The starting design is a 67-residue minibinder modelled against a heme-binding protein from Pseudomonadota. All structures and binding changes described here come from computational prediction, not from laboratory measurement.

Target sequence: MTNKLKQFAIGVSTLSLWALSTPAFAQDFPTQKVLPLELSTQAAMAAIKKCHDDGFKVSVAIVDQSGLLKVQLKADGAGPHTLDSSRRKAYTANSLRDSTHKYAVLVTQKPELQSLTRLNENILLLGGGFPIKIGGEVVGGIGVGGAPGIEFDEVCASAALKVLKADDKFEKK

Starting binder sequence: NKLKEAMQKSFVFKVSKESQMYALELVYEQHKDDDPELAKQIERFLKEMESMNDEEAKEYLKKELGV

The two are predicted to dock like this:
Amino acid sequence: MTNKLKQFAIGVSTLSLWALSTPAFAQDFPTQKVLPLELSTQAAMAAIKKCHDDGFKVSVAIVDQSGLLKVQLKADGAGPHTLDSSRRKAYTANSLRDSTHKYAVLVTQKPELQSLTRLNENILLLGGGFPIKIGGEVVGGIGVGGAPGIEFDEVCASAALKVLKADDKFEKK
Amino acid sequence: NKLKEAMQKSFVFKVSKESQMYALELVYEQHKDDDPELAKQIERFLKEMESMNDEEAKEYLKKELGV
């Protein structure tokens, strides 16, 4: 009588562990990292400061993963066109998941891809935009406009990426 | 000379060493597959510039590029 009760108790424990190991349901909702506002504002200011130290007055835009404007700053004396250009560079880099400069080069090298310049009103294939990658995940985009060359816009954007601790544009240097 | 042309703005404007090195990296990435000798030249410049300050790097690049 006592040995059957022990066998029954062991069997119950084994079944409980086995039932707990059943696969989860397939319908888990995905999650996404969200850019925090305070850190994004600090990053945008770092880009403004970097460009100012190089002698340039720029606008900086940061968009979230939906391409919606999160932070935009315009340095005193930056051209008014830089508000639109910085926002569109940020949008483009987030949406296409790579630098706007790489896409600008791509469409020059492959003229059949010229329609990428006109996908919608928010696309601008001009250097100065980067995806914001955290652990390989694109969580938004940054754009800088107003320096006298896209390389200088991009240095300023890189200063912002460092504040965000985002992946480098050259992920494996 | 592609590199001299690409770097002209960095000499006109008083940009930092970081900004000059970034401009060099862009030329490297654009040409590393179609101009390996240019890529090697840029790698050497970036290595030499690591220990320099802004003024030293500017003078170094001016000398190397014949500016």

The binder meets the target with two helices and the loop between them. In helix 1, K9 hydrogen-bonds to the backbone of target P148 and lies against target F152. In the loop, F13 rests on target F56 and P148, V15 on target D54, F56 and F152, and S16 hydrogen-bonds to target K50 and D54. In helix 2, E18 forms salt bridges with target K50 and K162, and S19 hydrogen-bonds to target D54. Further along, Y22, L26 and E29 cover a target surface that includes H101, E151, E154, V155 and F170.

Each candidate is made from the baseline, the best design so far, and compared with it. Edits always refer to binder residues.

The first candidate, E18D, is probably a much weaker binder than the baseline. The salt bridges to target K50 and K162 give way to a complex that cannot be modelled with confidence. Aspartate keeps the charge but is one methylene shorter, which suggests that reach matters.

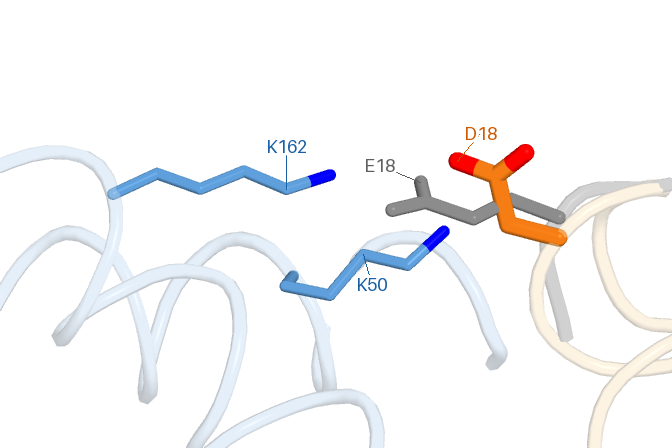
E18D with target K50 and K162, showing the old side chain in gray, the new one in orange and target residues in blue. Here and below, any dashes link polar atoms that lie close in one sampled model; a bond that most other predictions lack is treated as absent in the text.

V15I is predicted to make the binder far looser. The loop valine sits against target D54, F56 and F152, whereas the isoleucine variant has no reliable placement. This spot may tolerate little change in shape, even an added methyl group.

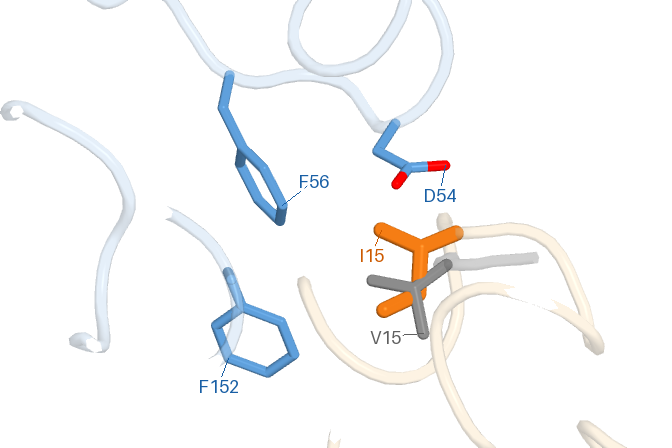
V15I with target D54, F56 and F152.

Predicted binding by the E29K variant trails the baseline by a wide margin. E29, in helix 2, touches target F170, and with lysine the pose becomes uncertain. Reversing the charge near target K169 could be unfavorable, although the original contact does not establish this.

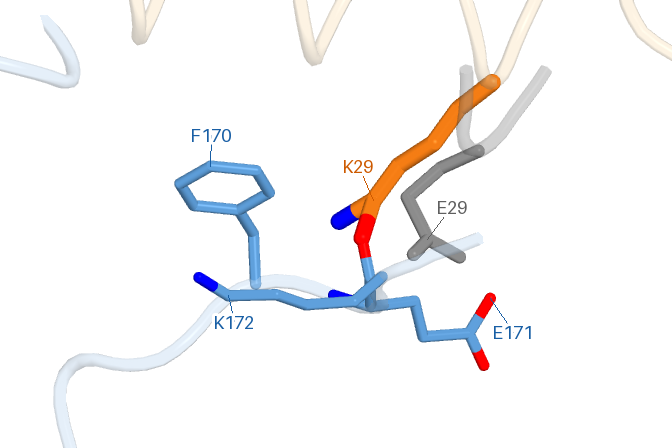
E29K with target F170, E171 and K172.

Taken on its own, E18F appears in the model to disfavor binding strongly. A phenyl ring has no charge to offer target K50 and K162, and no dependable arrangement replaces the salt bridges.

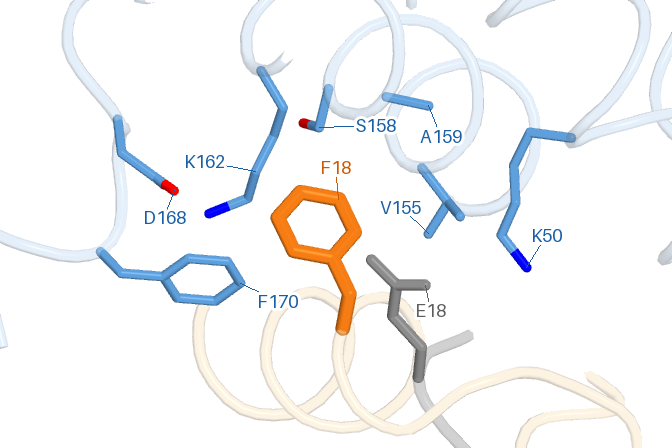
E18F with target K50, V155, S158, A159, K162, D168 and F170.

For E18S, the computed effect on binding is highly unfavorable, and the binder's position is again unresolved. Serine is polar, but presumably too short and too weak a partner for the target lysines that glutamate bridges.

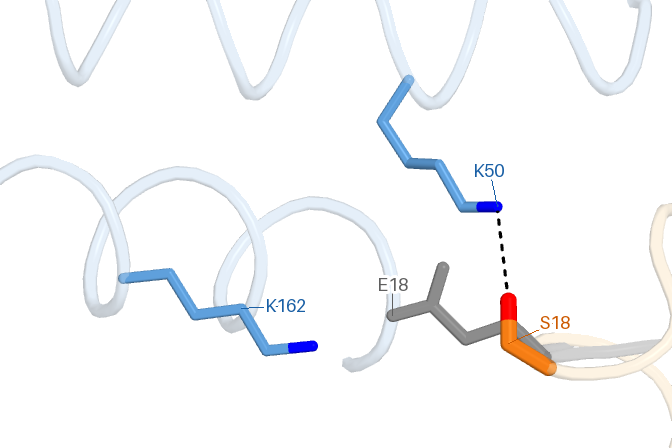
E18S with target K50 and K162.

The E18Y variant is also expected to be a far weaker binder, and it yields no trustworthy pose. Tyrosine offers length and a hydroxyl but no negative charge. Together, the edits at position 18 suggest that target K50 and K162 call for both the charge and the reach of glutamate.

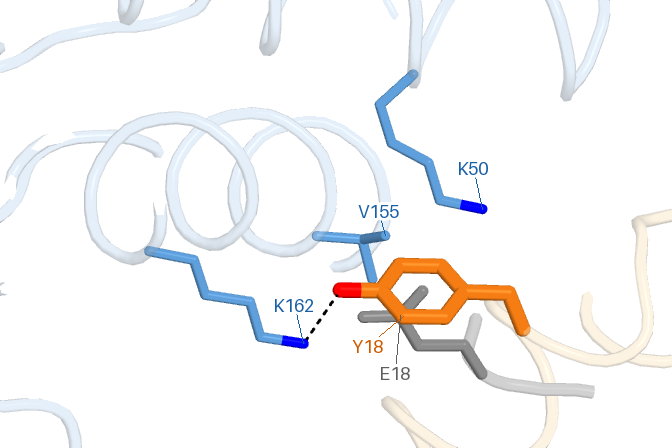
E18Y with target K50, V155 and K162.

Combining F13L, V15A and E18D is predicted to loosen binding greatly. The edits shrink the loop side chains that cover target F56, P148 and F152 and shorten the acid facing the target lysines. No convincing complex emerges. E18D alone already has a large predicted cost, so the effects of the loop edits cannot be read from this result.

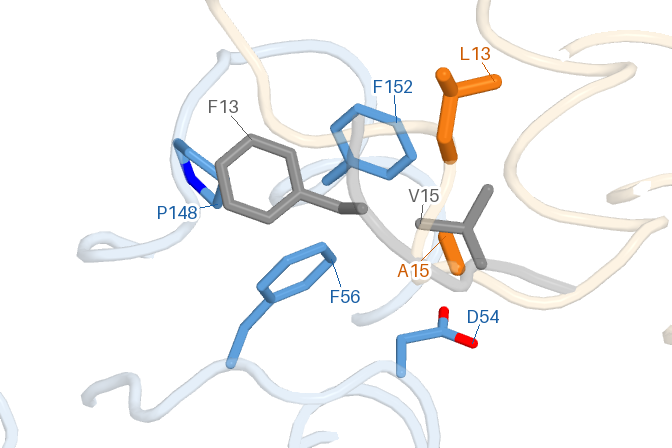
V15A and F13L with target D54, F56, P148 and F152.

Predicted binding by the Q20L variant surpasses that of the baseline. Q20, in helix 2, has no consistent partner, whereas leucine settles against target F152. The pose shifts, bringing binder M7 and S10 onto the same ring. Binder K9 leaves F152 and trades its hydrogen bond to target P148 for packing, while binder S16 loses its bond to target K50. Better nonpolar coverage of F152 plausibly outweighs these losses. Q20L joins the baseline.

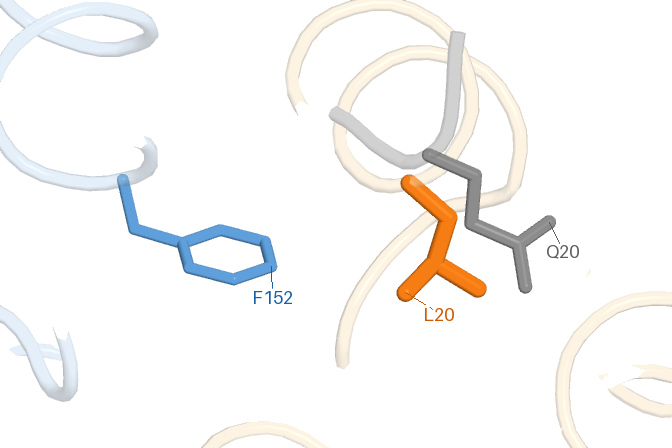
Q20L with target F152.

On this new baseline, V15Y appears strongly to disfavor binding in the model. Valine now lies against target D54 and F56, and the tyrosine variant cannot be placed reliably. As with isoleucine, the likely difficulty is a poor match to the shape of this surface.

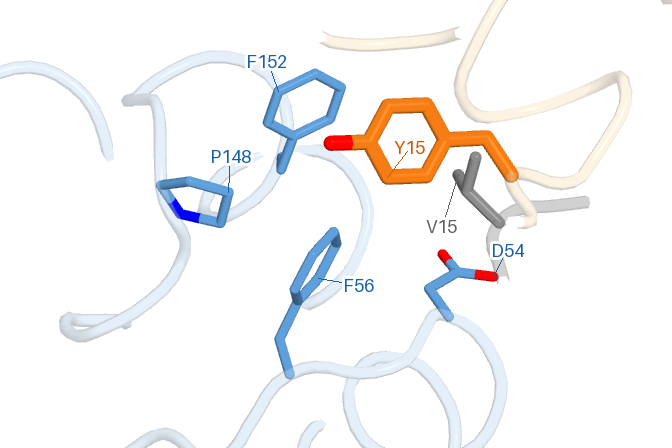
V15Y with target D54, F56, P148 and F152.

The computed effect of E29D on binding is roughly neutral. E29 has no persistent target contact in the shifted pose, while aspartate lies against target K169 and forms a salt bridge with it. Such a pair at the edge of the interface may gain little over contact with water. The edit is not retained.

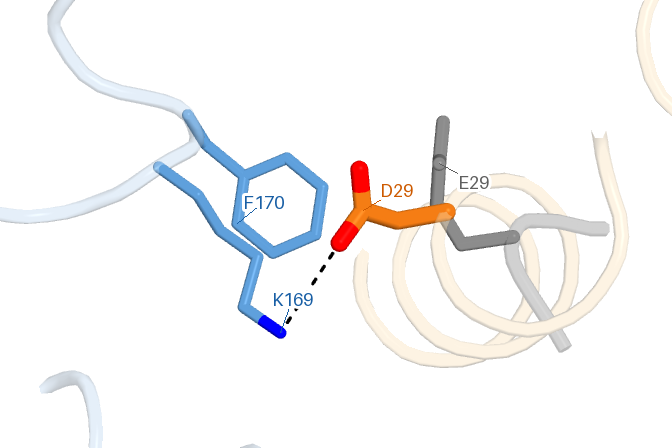
E29D with target K169 and F170.

The K9I variant is probably a much weaker binder than the baseline. K9, in helix 1, rests on target P148, and isoleucine leaves the docking in doubt. A short, branched side chain may not reproduce the fit of lysine's long, flexible one, but the cause is unclear.

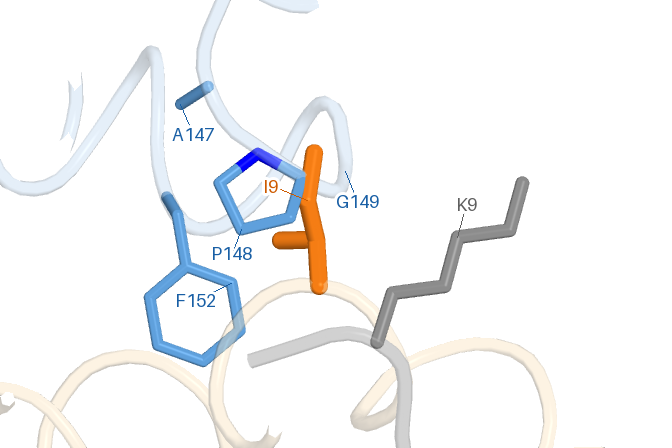
K9I laid onto the earlier design's pose, with target A147, P148, G149 and F152.

Y22V is predicted to make the binder tighter. In helix 2, tyrosine lies on target V155 and S158, whereas valine keeps only V155, and binder L26 also loses contact with target E151. These losses do not explain the gain, though a compact nonpolar side chain may let the helix seat more comfortably. Y22V is carried forward alongside Q20L.

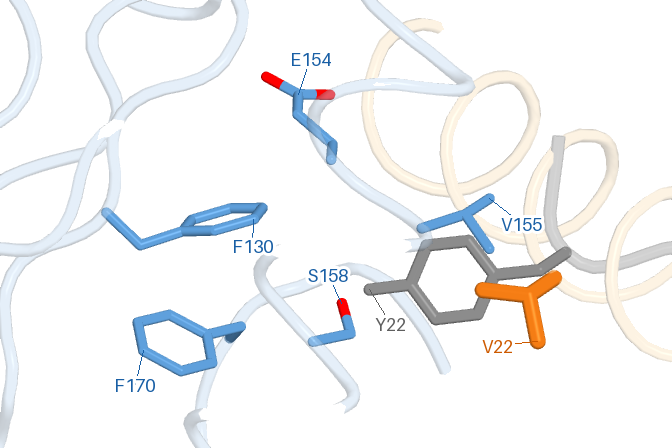
Y22V with target F130, E154, V155, S158 and F170.

Modelled binding by the V15P variant falls far behind that of the baseline. Valine contacts target D54, F56 and F152, while the proline variant finds no well-defined position. Proline changes the side chain's shape and restricts the backbone, and either could disturb the loop in this design.

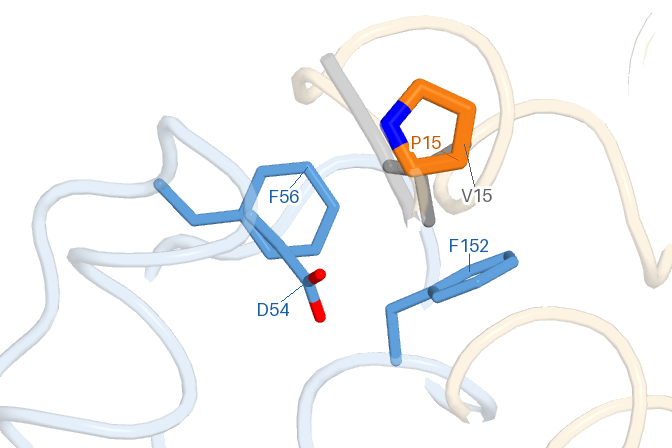
V15P laid onto the earlier design's pose, with target D54, F56 and F152.

Taken on its own, L26F appears binding-neutral in the prediction. Leucine in helix 2 lies on target E154 and V155. Phenylalanine keeps E154, gives up V155 and reaches target F130, S158 and F170. The site seems to accommodate a ring without rewarding the broader contact, and leucine stays.

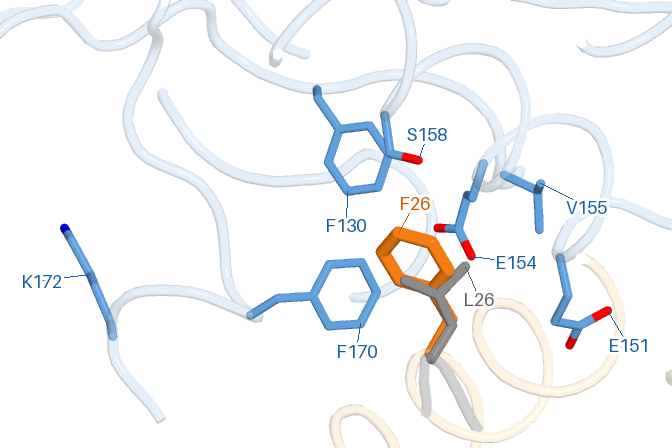
L26F with target F130, E151, E154, V155, S158, F170 and K172.

For E29H, the computed effect on binding is likewise about neutral. Glutamate only grazes target E171, K172 and K173, whereas histidine leans on target F170. A negative charge is apparently dispensable here, at least on this baseline. The edit is not retained.

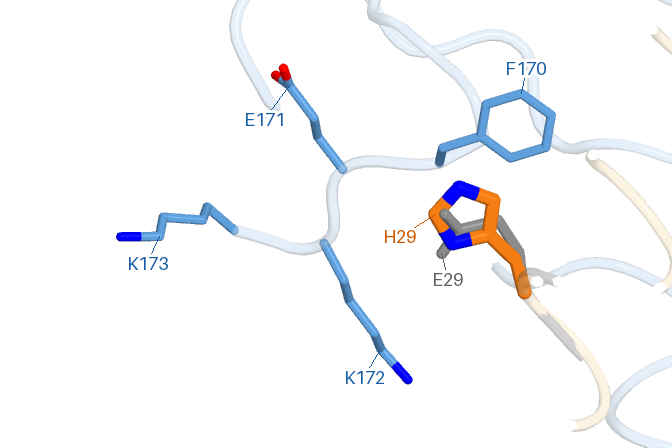
E29H with target F170, E171, K172 and K173.

The E25F variant is probably a far weaker binder than the baseline. E25, in helix 2, has no regular partner on the target, yet phenylalanine leaves the complex poorly defined. No lost contact accounts for this result.

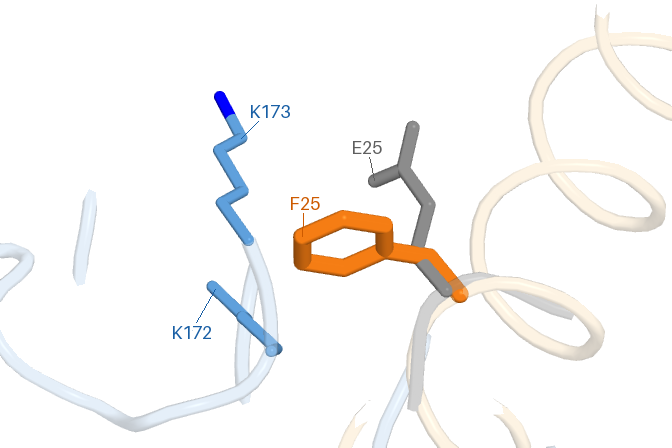
E25F laid onto the earlier design's pose, with target K172 and K173.

Together, M7F, V15P and Q30Y are predicted to give a tighter binder. In helix 1, methionine only brushes target F152, whereas phenylalanine packs against it. In helix 2, Q30 lies on target H101, K102 and V105. Tyrosine keeps H101, extends to target E154 and F170, and hydrogen-bonds to target S99 and E154, using both its ring and its hydroxyl.

In the loop, proline makes only faint contact with target D54, F56 and F152, where valine sat firmly. Binder K14 gains a backbone-to-backbone hydrogen bond with target D54, and binder S16 loses a hydrogen bond to that residue. Because V15P alone is predicted to be very costly, its effect evidently depends on the accompanying edits. Neither M7F nor Q30Y is tested alone, so the gain belongs to the set, and all three enter the baseline.

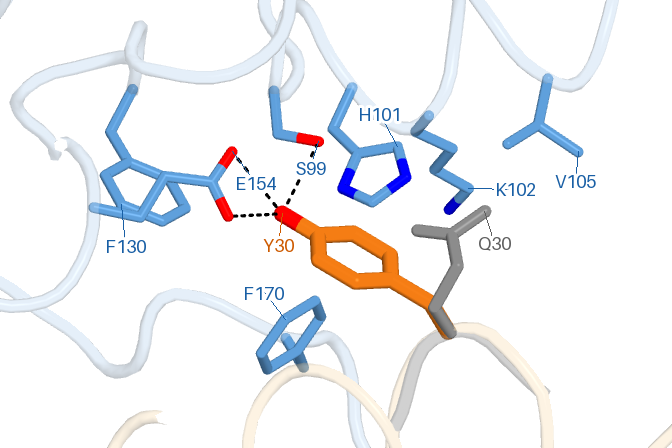
Q30Y with target S99, H101, K102, V105, F130, E154 and F170.

Predicted binding by the A23R variant trails the baseline badly. Alanine in helix 2 sits against target F152, while arginine lies on target E151 and V155 instead. Binder F7 loses F152 and binder A6 loses E151. Binder K9 and F13 move onto F152, with K9 exchanging its packing on target P148 for a hydrogen bond to that residue's backbone. The long, charged side chain probably disrupts the close fit around F152.

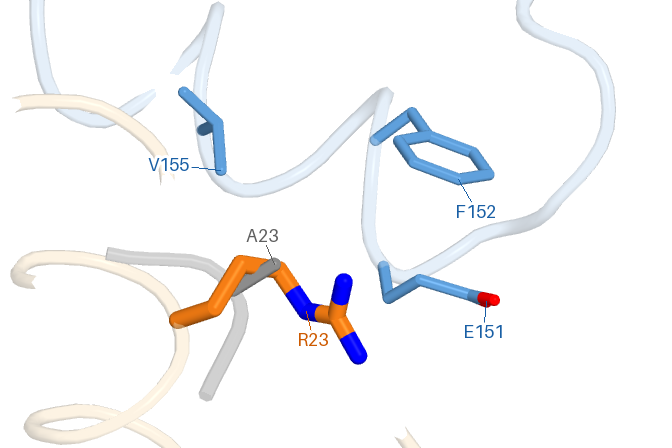
A23R with target E151, F152 and V155.

On its own, F13Y appears to leave predicted binding about unchanged. Either ring in the loop covers target G55, F56 and P148, and binder Y30 picks up a contact with target K102. The added hydroxyl makes no hydrogen bond to the target, suggesting that the ring does the work. Phenylalanine stays.

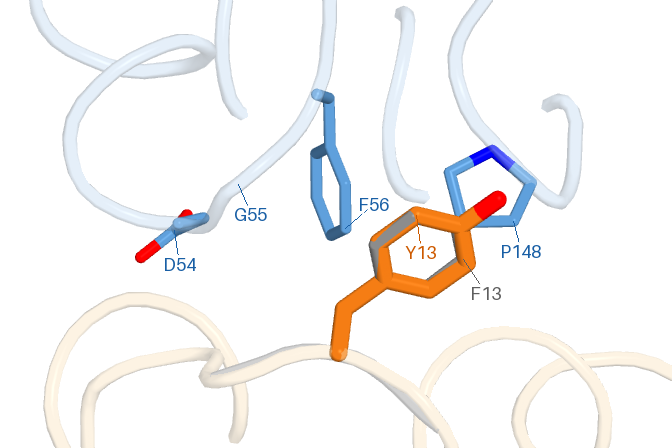
F13Y with target D54, G55, F56 and P148.

The best design overall carries M7F, V15P, Q20L, Y22V and Q30Y. Its interface is modelled with confidence, and it is predicted to bind far better than the starting design.

Final binder sequence: NKLKEAFQKSFVFKPSKESLMVALELVYEYHKDDDPELAKQIERFLKEMESMNDEEAKEYLKKELGV

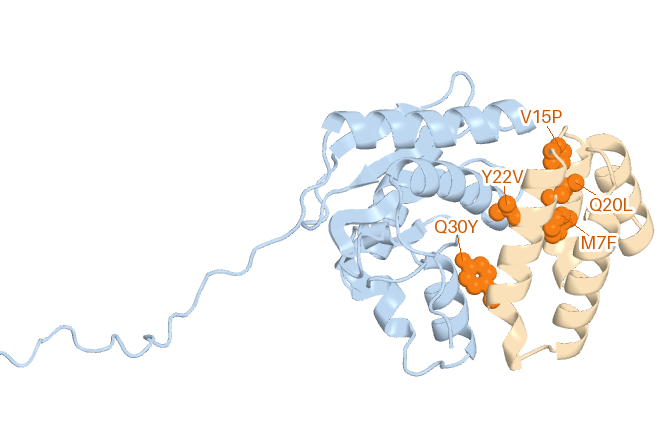
The whole final complex, with the target in pale blue, the binder in pale orange and side chains that differ from the start as orange spheres.

For this target, the predictions favor close, mostly nonpolar packing around target F152, supplied by binder F7, S10, L20 and A23. They also favor a glutamate at binder position 18 to bridge target K50 and K162, with binder S19 and the loop backbone hydrogen-bonding to target D54. An aromatic ring at binder position 13 suits target G55, F56 and P148, and lysine at position 9 is preferred to isoleucine against P148. Along helix 2, a compact valine at position 22 suits target V155, and position 26 accepts leucine or phenylalanine. Binder Y30, supported only as part of a combination, links target S99, H101, E154 and F170.

The predictions argue against shortening or neutralizing binder E18, and against arginine at position 23 or phenylalanine at position 25. Position 29 accepts aspartate or histidine on later baselines, but lysine is strongly disfavored on the starting design. At position 15, every lone replacement tried for valine carries a large predicted cost, and proline is favored only in company with F7 and Y30.